Q: An arginine on a target loop, surrounded by five binder side chains, is the most distinctive residue of this site. The target is a dinitrogenase iron-molybdenum cofactor biosynthesis domain-containing protein from Syntrophaceae, possibly just one domain of it, and the binder is a 64-residue minibinder.

Target sequence: MKVAIPMFKDRISPLFSTAPEALLVQTEGGRVCGSWKINLARLSPTERRVKFLGLGIEALFCGGIDEATRRWFERQGIHVEDNRMGNAMEILERHLYASCSERLNET

Starting binder: NISEKTIKILAMALFRYFYLGIADEEYLEKYESVSDEDKNKVEKELWKLLQKKMKGKGYKFRIQ

Co-folded model of the target and the binder:
């Protein structure tokens, strides 16, 4: 599973639209397999959205995002986990743990 | 630990950075230097500023 996280330093960016960079994270079986930094500087709003779409992600973890942009991503099949705050990897790892625990509890 | 006054100063610096495109490098460096707990306090204050300013602009800020 690939996810993207708009970033400011090591934390989730408070705003999607002005995030200076993003982290692309590859996960398998609830485990982080790799991550890469993506530069978002100087992209128009359209270029930014298209860049995220071109990453082949299944989910976007972000802070504040306008509803039109959130709906646009969801129409493309990208799930948006918005209004997140804090250390980006901690938030992602907590989400992965919760998802793994739910699968183990389904018997 | 940082004071409530410092929390509000840093929150305004982040608001100016993300909303206005104005970088106050001294305050941004200070923000980077504080603990994650203090960063959480600063960002909660920032979210109050963003909620107020961006009301009616197509954002639905929710407390997580």
């Amino acid at each position: 599973m690939k996810v993207a996280i708009p970033m400011f330093k090591d934390r989730i960016s408070p705003l999607f639209s002005t995030a200076p960079e993003a982290l692309l994270v590859q996960t398998e079986g609830g485990r982080v397999c790799g991550s890469w930094k993506i530069n978002l500087a100087r992209l128009s709003p359209t270029e930014r959205r298209v860049k995220f779409l071109g990453l082949g992600i299944e989910a976007l973890f972000c802070g504040g995002i306008d509803e039109a942009t959130r709906r646009w991503f969801e129409r493309q099949g990208i799930h948006v986990e918005d209004n997140r705050m804090g250390n980006a990897m901690e938030i992602l790892e907590r989400h992965l743990y919760a998802s793994c625990s739910e699968r183990l509890n389904e018997t | 630990n940082i004071s409530e006054k410092t929390i509000k100063i840093l929150a305004m610096a982040l608001f100016r950075y993300f909303y206005l495109g104005i970088a106050d490098e001294e305050y941004l460096e200070k923000y980077e230097s504080v603990s994650d707990e203090d960063k959480n306090k600063v960002e909660k204050e920032l979210w109050k500023l963003l909620q107020k300013k961006m009301k009616g602009k197509g954002y639905k800020f929710r407390i997580q």

How do the two fit together?

A: Every structure and every effect on binding described here is predicted by computation, not measured. That arginine is the target's R11. The binder's first two helices lie around target F8, its third runs past target R11, P14, L15 and M85, and its tail follows the target from G64 to E67 and reaches D82 and N83.

Q: Binder K39, in the third helix, rests against target R11. What does the swap K39Y do?

A: Computed binding goes down. Tyrosine still touches R11, but binder D36 loses its salt bridge to that arginine. The bulky ring may disturb the charge pairing, and new contacts from binder L14 to target F8 and binder L50 to target P14 apparently do not compensate.

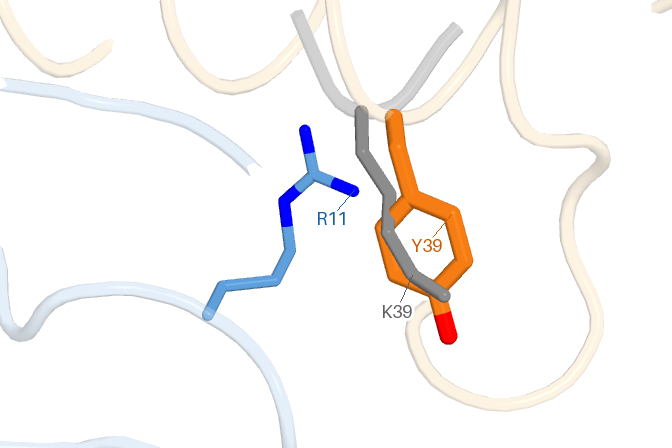
K39Y beside target R11, with the old side chain gray, the new one orange and the target's residues blue. Only one of the repeated predictions is pictured each time, with dashes for its possible hydrogen bonds; only those that persist from model to model count as bonds in the text.

Q: Binder D36, on the same helix, pairs with R11 but sits near the target's acidic D10 and E90. What about D36E?

A: The modelled interaction stays about the same. Glutamate keeps the salt bridge and is no longer close to those acids, which suggests their repulsion costs little. The starting design remains the best design so far.

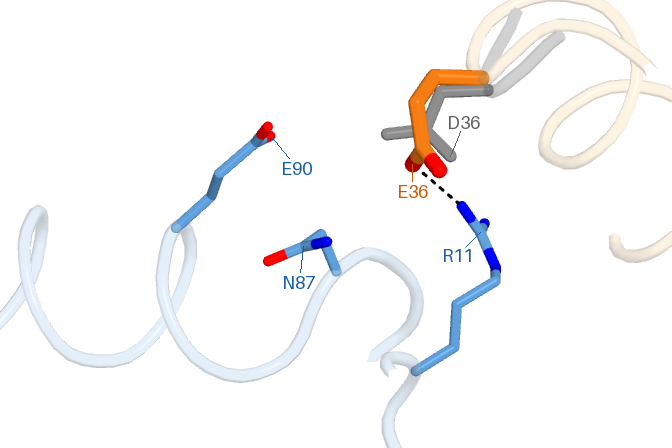
D36E with target R11, N87 and E90.

Q: Further along, binder L46 lies against target P14. How does L46K fare?

A: The modelled interaction gets much weaker, and the binder has no reliable placement on the target. Leucine suits proline's nonpolar ring, whereas lysine probably brings a charge to a spot where it cannot stay well hydrated.

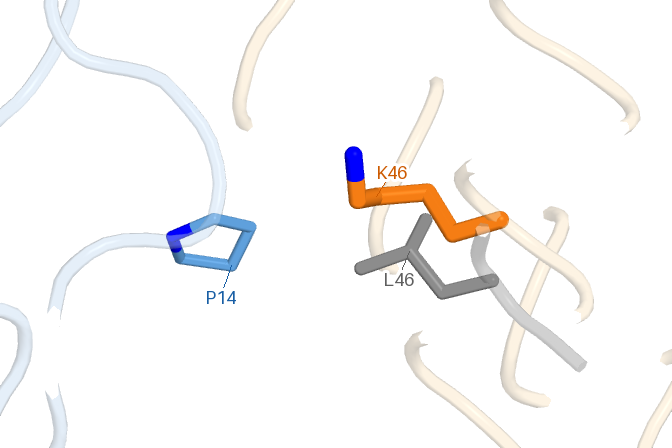
L46K next to target P14.

Q: Suppose the binder's acid facing target R11 becomes an aromatic, D36W?

A: That lowers computed binding. Tryptophan makes no consistent contact with the target, so the salt bridge seems to be given up for nothing in return.

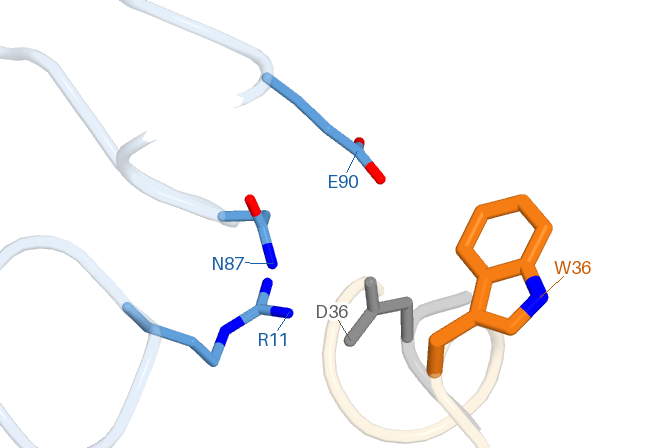
D36W with target R11, N87 and E90.

Q: Binder N40, also in the third helix, hydrogen-bonds to target R11. What happens with N40I?

A: Computed binding is essentially unchanged. Isoleucine only grazes R11, and binder R62 comes near the similarly charged target R70. The hydrogen bond looks dispensable.

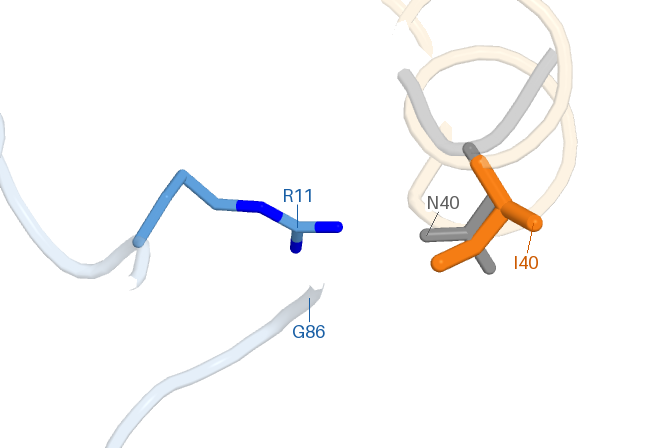
N40I near target R11 and G86.

Q: In the first helix, binder F18 nestles against target F8 and P14, and its backbone hydrogen-bonds to target T18. What follows from F18S?

A: Computed binding goes down sharply. Serine keeps the backbone bond and touches P14, but no longer reaches F8. The likely cost is the loss of a large nonpolar surface against that aromatic ring.

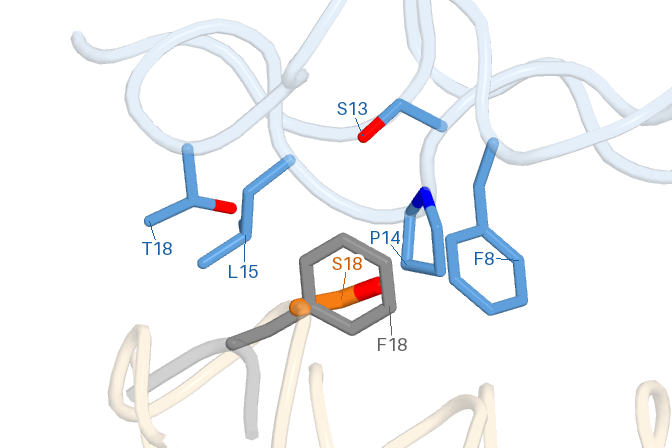
F18S among target F8, P14 and T18.

Q: Binder L50, in the third helix, meets target L15. And L50F?

A: The modelled interaction gets weaker. Phenylalanine still meets L15, while binder W47 gains contact with target G64 and binder R62 presses against the positive target R70. Binder Y59 leaves G64, and binder K60 loses its backbone hydrogen bond to target N83. The larger ring may push the interface into a poorer fit.

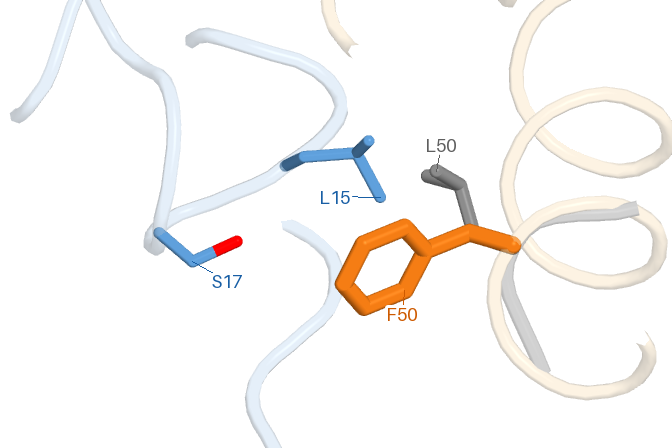
L50F near target L15 and S17, with the old binder laid onto the new pose.

Q: Binder Y31, in the second helix, leans on target F8 and hydrogen-bonds to target R11. What does Y31E change?

A: Computed binding holds about level. Glutamate merely brushes F8 and makes no bond to R11, so the tyrosine's contacts appear to be secondary.

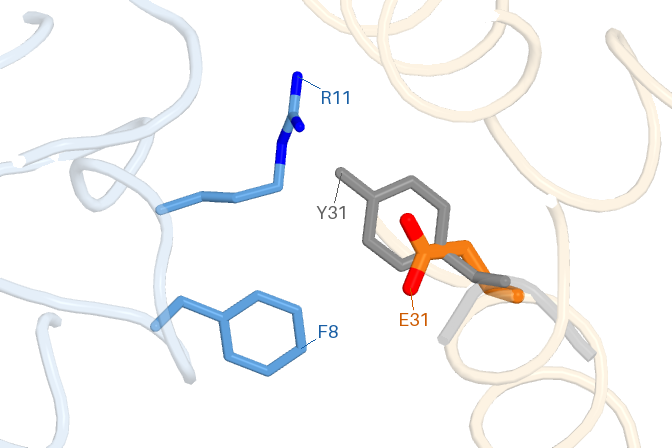
Y31E with target F8 and R11.

Q: What if the binder asparagine bonded to target R11 is lengthened, N40Q?

A: The modelled interaction is about as strong as before. Glutamine hardly reaches R11, and binder F61 loses contact with target G64. As with isoleucine, losing the hydrogen bond has no evident price.

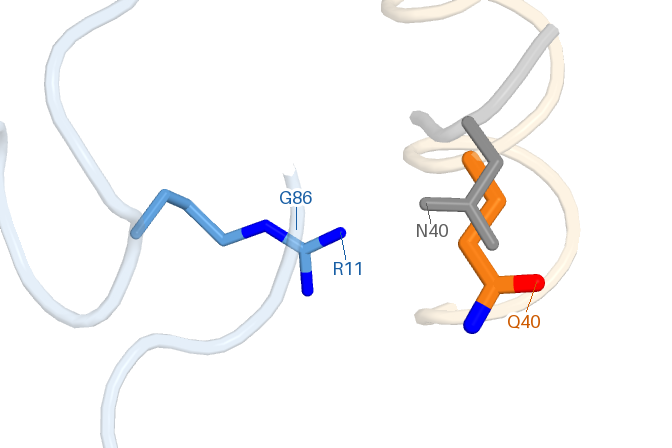
N40Q near target R11 and G86.

Q: D36L puts a nonpolar side chain where the binder has a salt bridge to target R11. How does that variant do?

A: Its computed binding goes down. Leucine only skims R11, although binder E43 gains a hydrogen bond to the backbone of target G86. With glutamate tolerated and both tryptophan and leucine costly, negative charge is probably what counts at position 36.

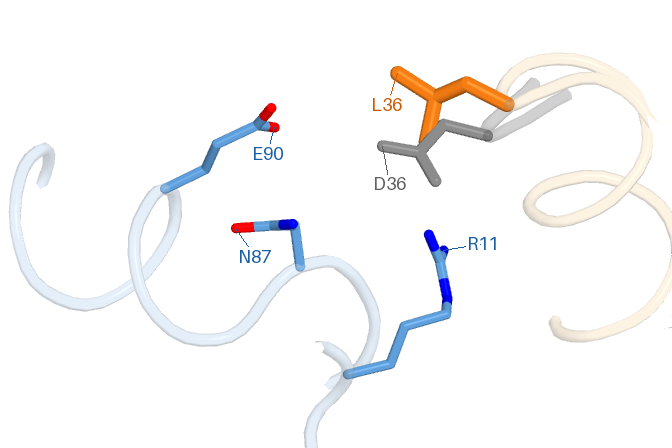
D36L with target R11, N87 and E90.

Q: In the tail, binder K60 lies against target E67, with a backbone hydrogen bond to target N83. What does reversing its charge with K60D do?

A: The modelled interaction gets stronger, and this variant becomes the best design so far. In this model the aspartate lacks both earlier contacts and sits near the target's acidic E67 and D82. Like charges ordinarily repel, so the contacts do not explain the gain.

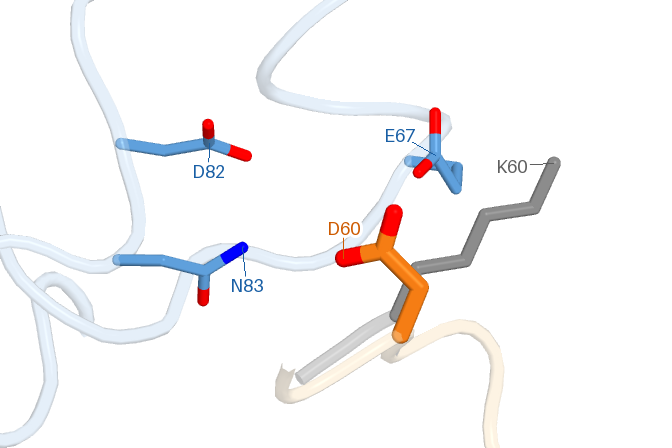
K60D among target E67, D82 and N83.

Q: With K60D carried forward, what about F61L? That binder phenylalanine, also in the tail, touches target L15 and G64.

A: Computed binding goes up, so the best design so far now carries K60D and F61L. Leucine makes only faint contact with target G64 and N83. A smaller side chain might let the tail settle more easily, but no added contact accounts for the result.

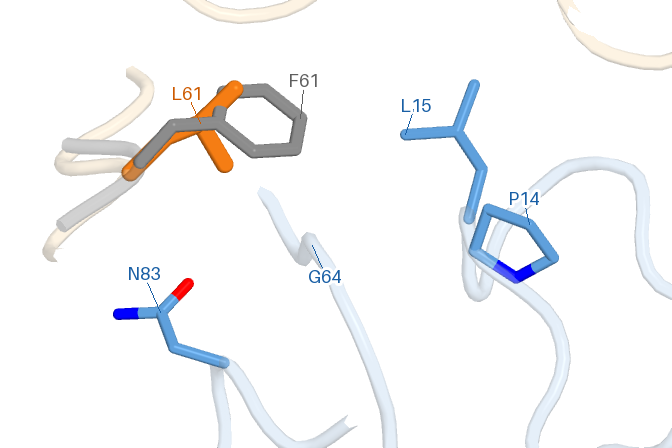
F61L with target P14, L15, G64 and N83.

Q: Binder K44, in the third helix, lies along target M85. Does K44R make a difference?

A: The modelled interaction hardly shifts, and the swap is not kept. Arginine touches M85 only lightly, suggesting that close packing here matters little.

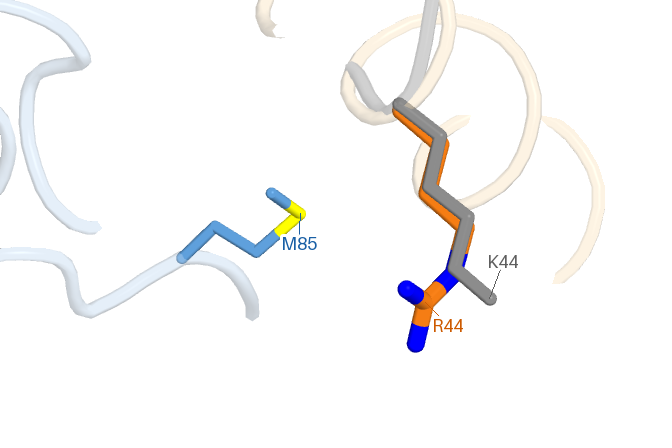
K44R beside target M85.

Q: N40D turns the binder's amide, hydrogen-bonded to target R11, into an acid. What is the result?

A: Computed binding stays roughly where it is. Aspartate does form a salt bridge with R11, but binder D36 and E43 already pair with that arginine, so a third acid may have little to add.

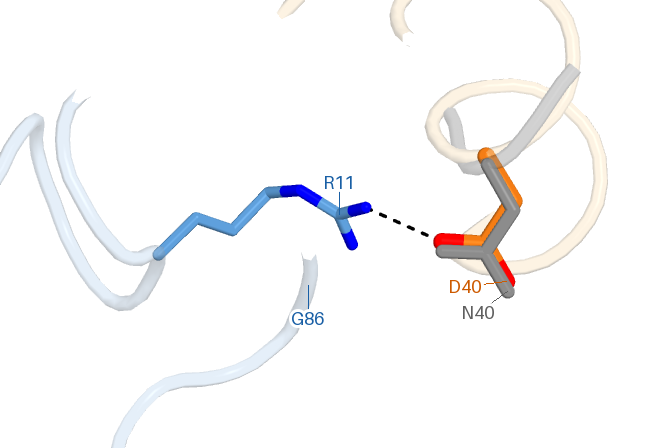
N40D near target R11 and G86.

Q: Binder K39 still rests against target R11. How does K39Y behave alongside the two tail swaps?

A: The modelled interaction gets far weaker than in the best design so far. Tyrosine maintains contact with R11, but the arginine loses its salt bridge to binder D36 and its hydrogen bond to binder Y31. D36 also moves away from target E90. That bridge breaks in both K39Y variants, making it a plausible cause.

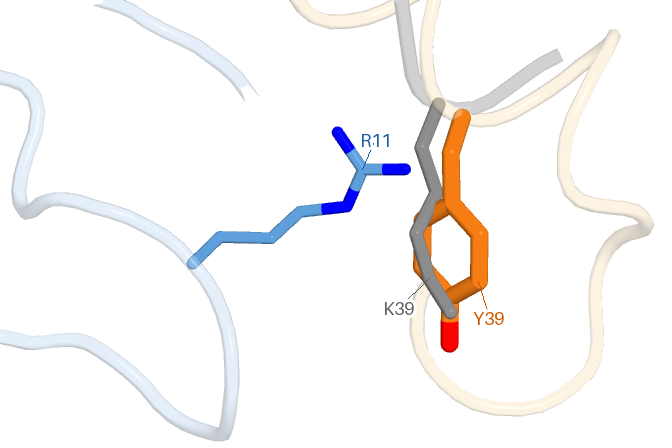
K39Y beside target R11.

Q: Binder E43, in the third helix, lies against target R11, forms a salt bridge with it and hydrogen-bonds to the backbone of target G86. What comes of E43Y?

A: Computed binding goes down steeply, and the prediction settles on no trustworthy arrangement of the complex. Glutamate probably ties two target loops together with its carboxylate, which a large neutral ring cannot imitate.

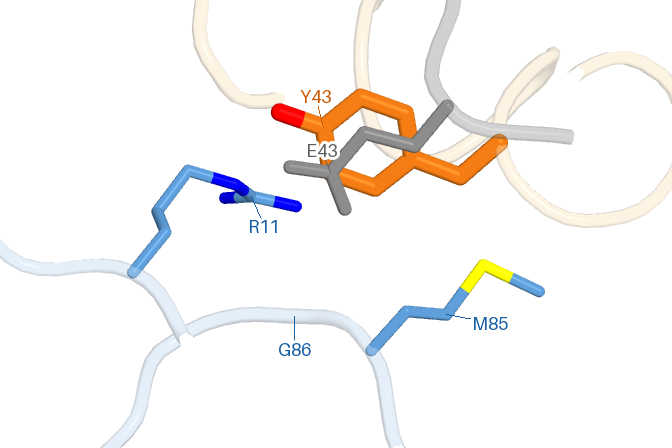
E43Y near target R11, M85 and G86, with the variant laid onto the earlier design's pose.

Q: One helical turn on, binder W47 covers target G63 and N83. What about W47H?

A: The result is a much weaker modelled interaction. Histidine loses G63 and scarcely reaches N83. Glycine leaves the target's backbone exposed, and tryptophan's broad double ring likely covers it in a way the smaller, more polar histidine cannot.

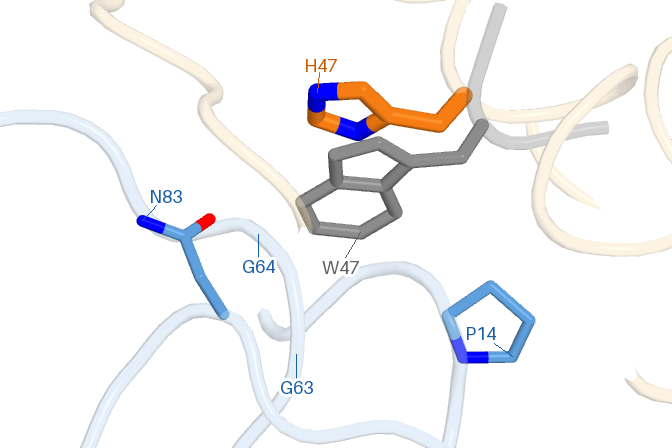
W47H among target P14, G63, G64 and N83.

Q: Binder F18 has its ring against target F8 and P14 and its backbone bonded to target T18. How does F18R turn out?

A: Computed binding goes down by a wide margin. Arginine touches F8 and hydrogen-bonds to the backbone of T18, but loses P14. Binder Y31 lets go of target F8 and R11, while binder Y19 gains target L15 and T18, and binder W47 gains target M85. Serine keeps P14 and arginine keeps F8, so phenylalanine's advantage may be covering both with one nonpolar ring.

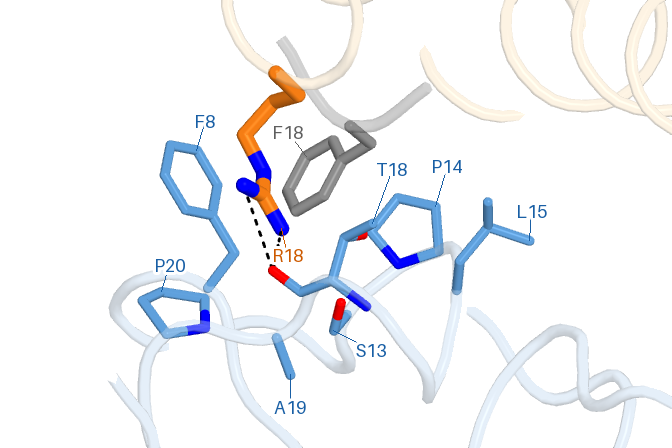
F18R among target F8, P14, L15 and T18.

Q: And L50M, at the binder leucine that meets target L15?

A: The modelled interaction gets stronger, and the swap is kept. Methionine makes only light contact with target P14 and L15, so extra packing is no obvious explanation. Its flexible, unbranched chain may fit more easily than branched leucine or rigid phenylalanine.

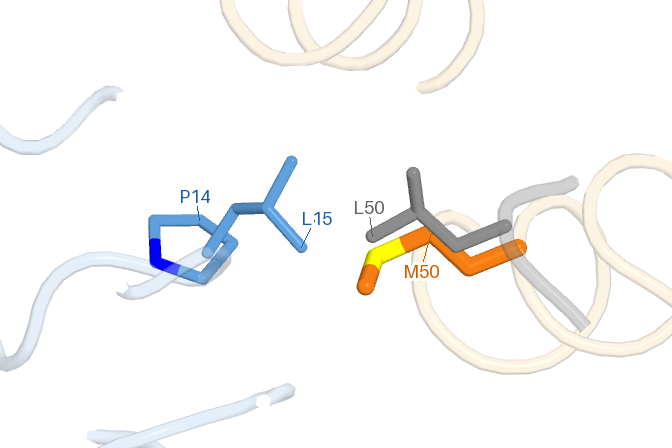
L50M beside target P14 and L15.

Q: Which design comes out best overall?

A: The one carrying K60D, F61L and L50M. Its computed binding is far above the starting design's, and its interface is confidently predicted. In this model, binder D60 touches target E67 and has the backbone hydrogen bond to target N83, while binder M50 and L61 are not among the firm contacts.

Final binder: NISEKTIKILAMALFRYFYLGIADEEYLEKYESVSDEDKNKVEKELWKLMQKKMKGKGYDLRIQ

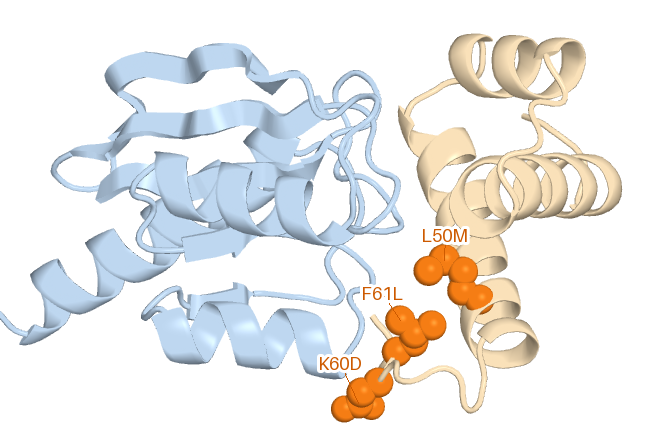
The whole final complex, with the target pale blue, the binder pale orange and the side chains changed by L50M, K60D and F61L as orange spheres.

Q: So what does this target want from a binder?

A: The predictions favor three nonpolar anchors on the binder: phenylalanine at 18 spanning target F8 and P14, leucine at 46 against P14, and tryptophan at 47 over target G63 and N83. Around target R11 they favor glutamate at binder position 43, either acid at 36, and lysine over tyrosine at 39.

The predicted gains lie outside those anchors, with flexible methionine at binder position 50, aspartate at 60 and leucine at 61, though the contacts explain them poorly. Binder positions 31, 40 and 44 tolerate the swaps tried, and even an extra salt bridge from 40 brings no clear benefit.

The predictions argue against smaller polar or charged replacements for the nonpolar anchors, against removing the acids at 36 and 43, and against aromatic bulk at 39 or 50.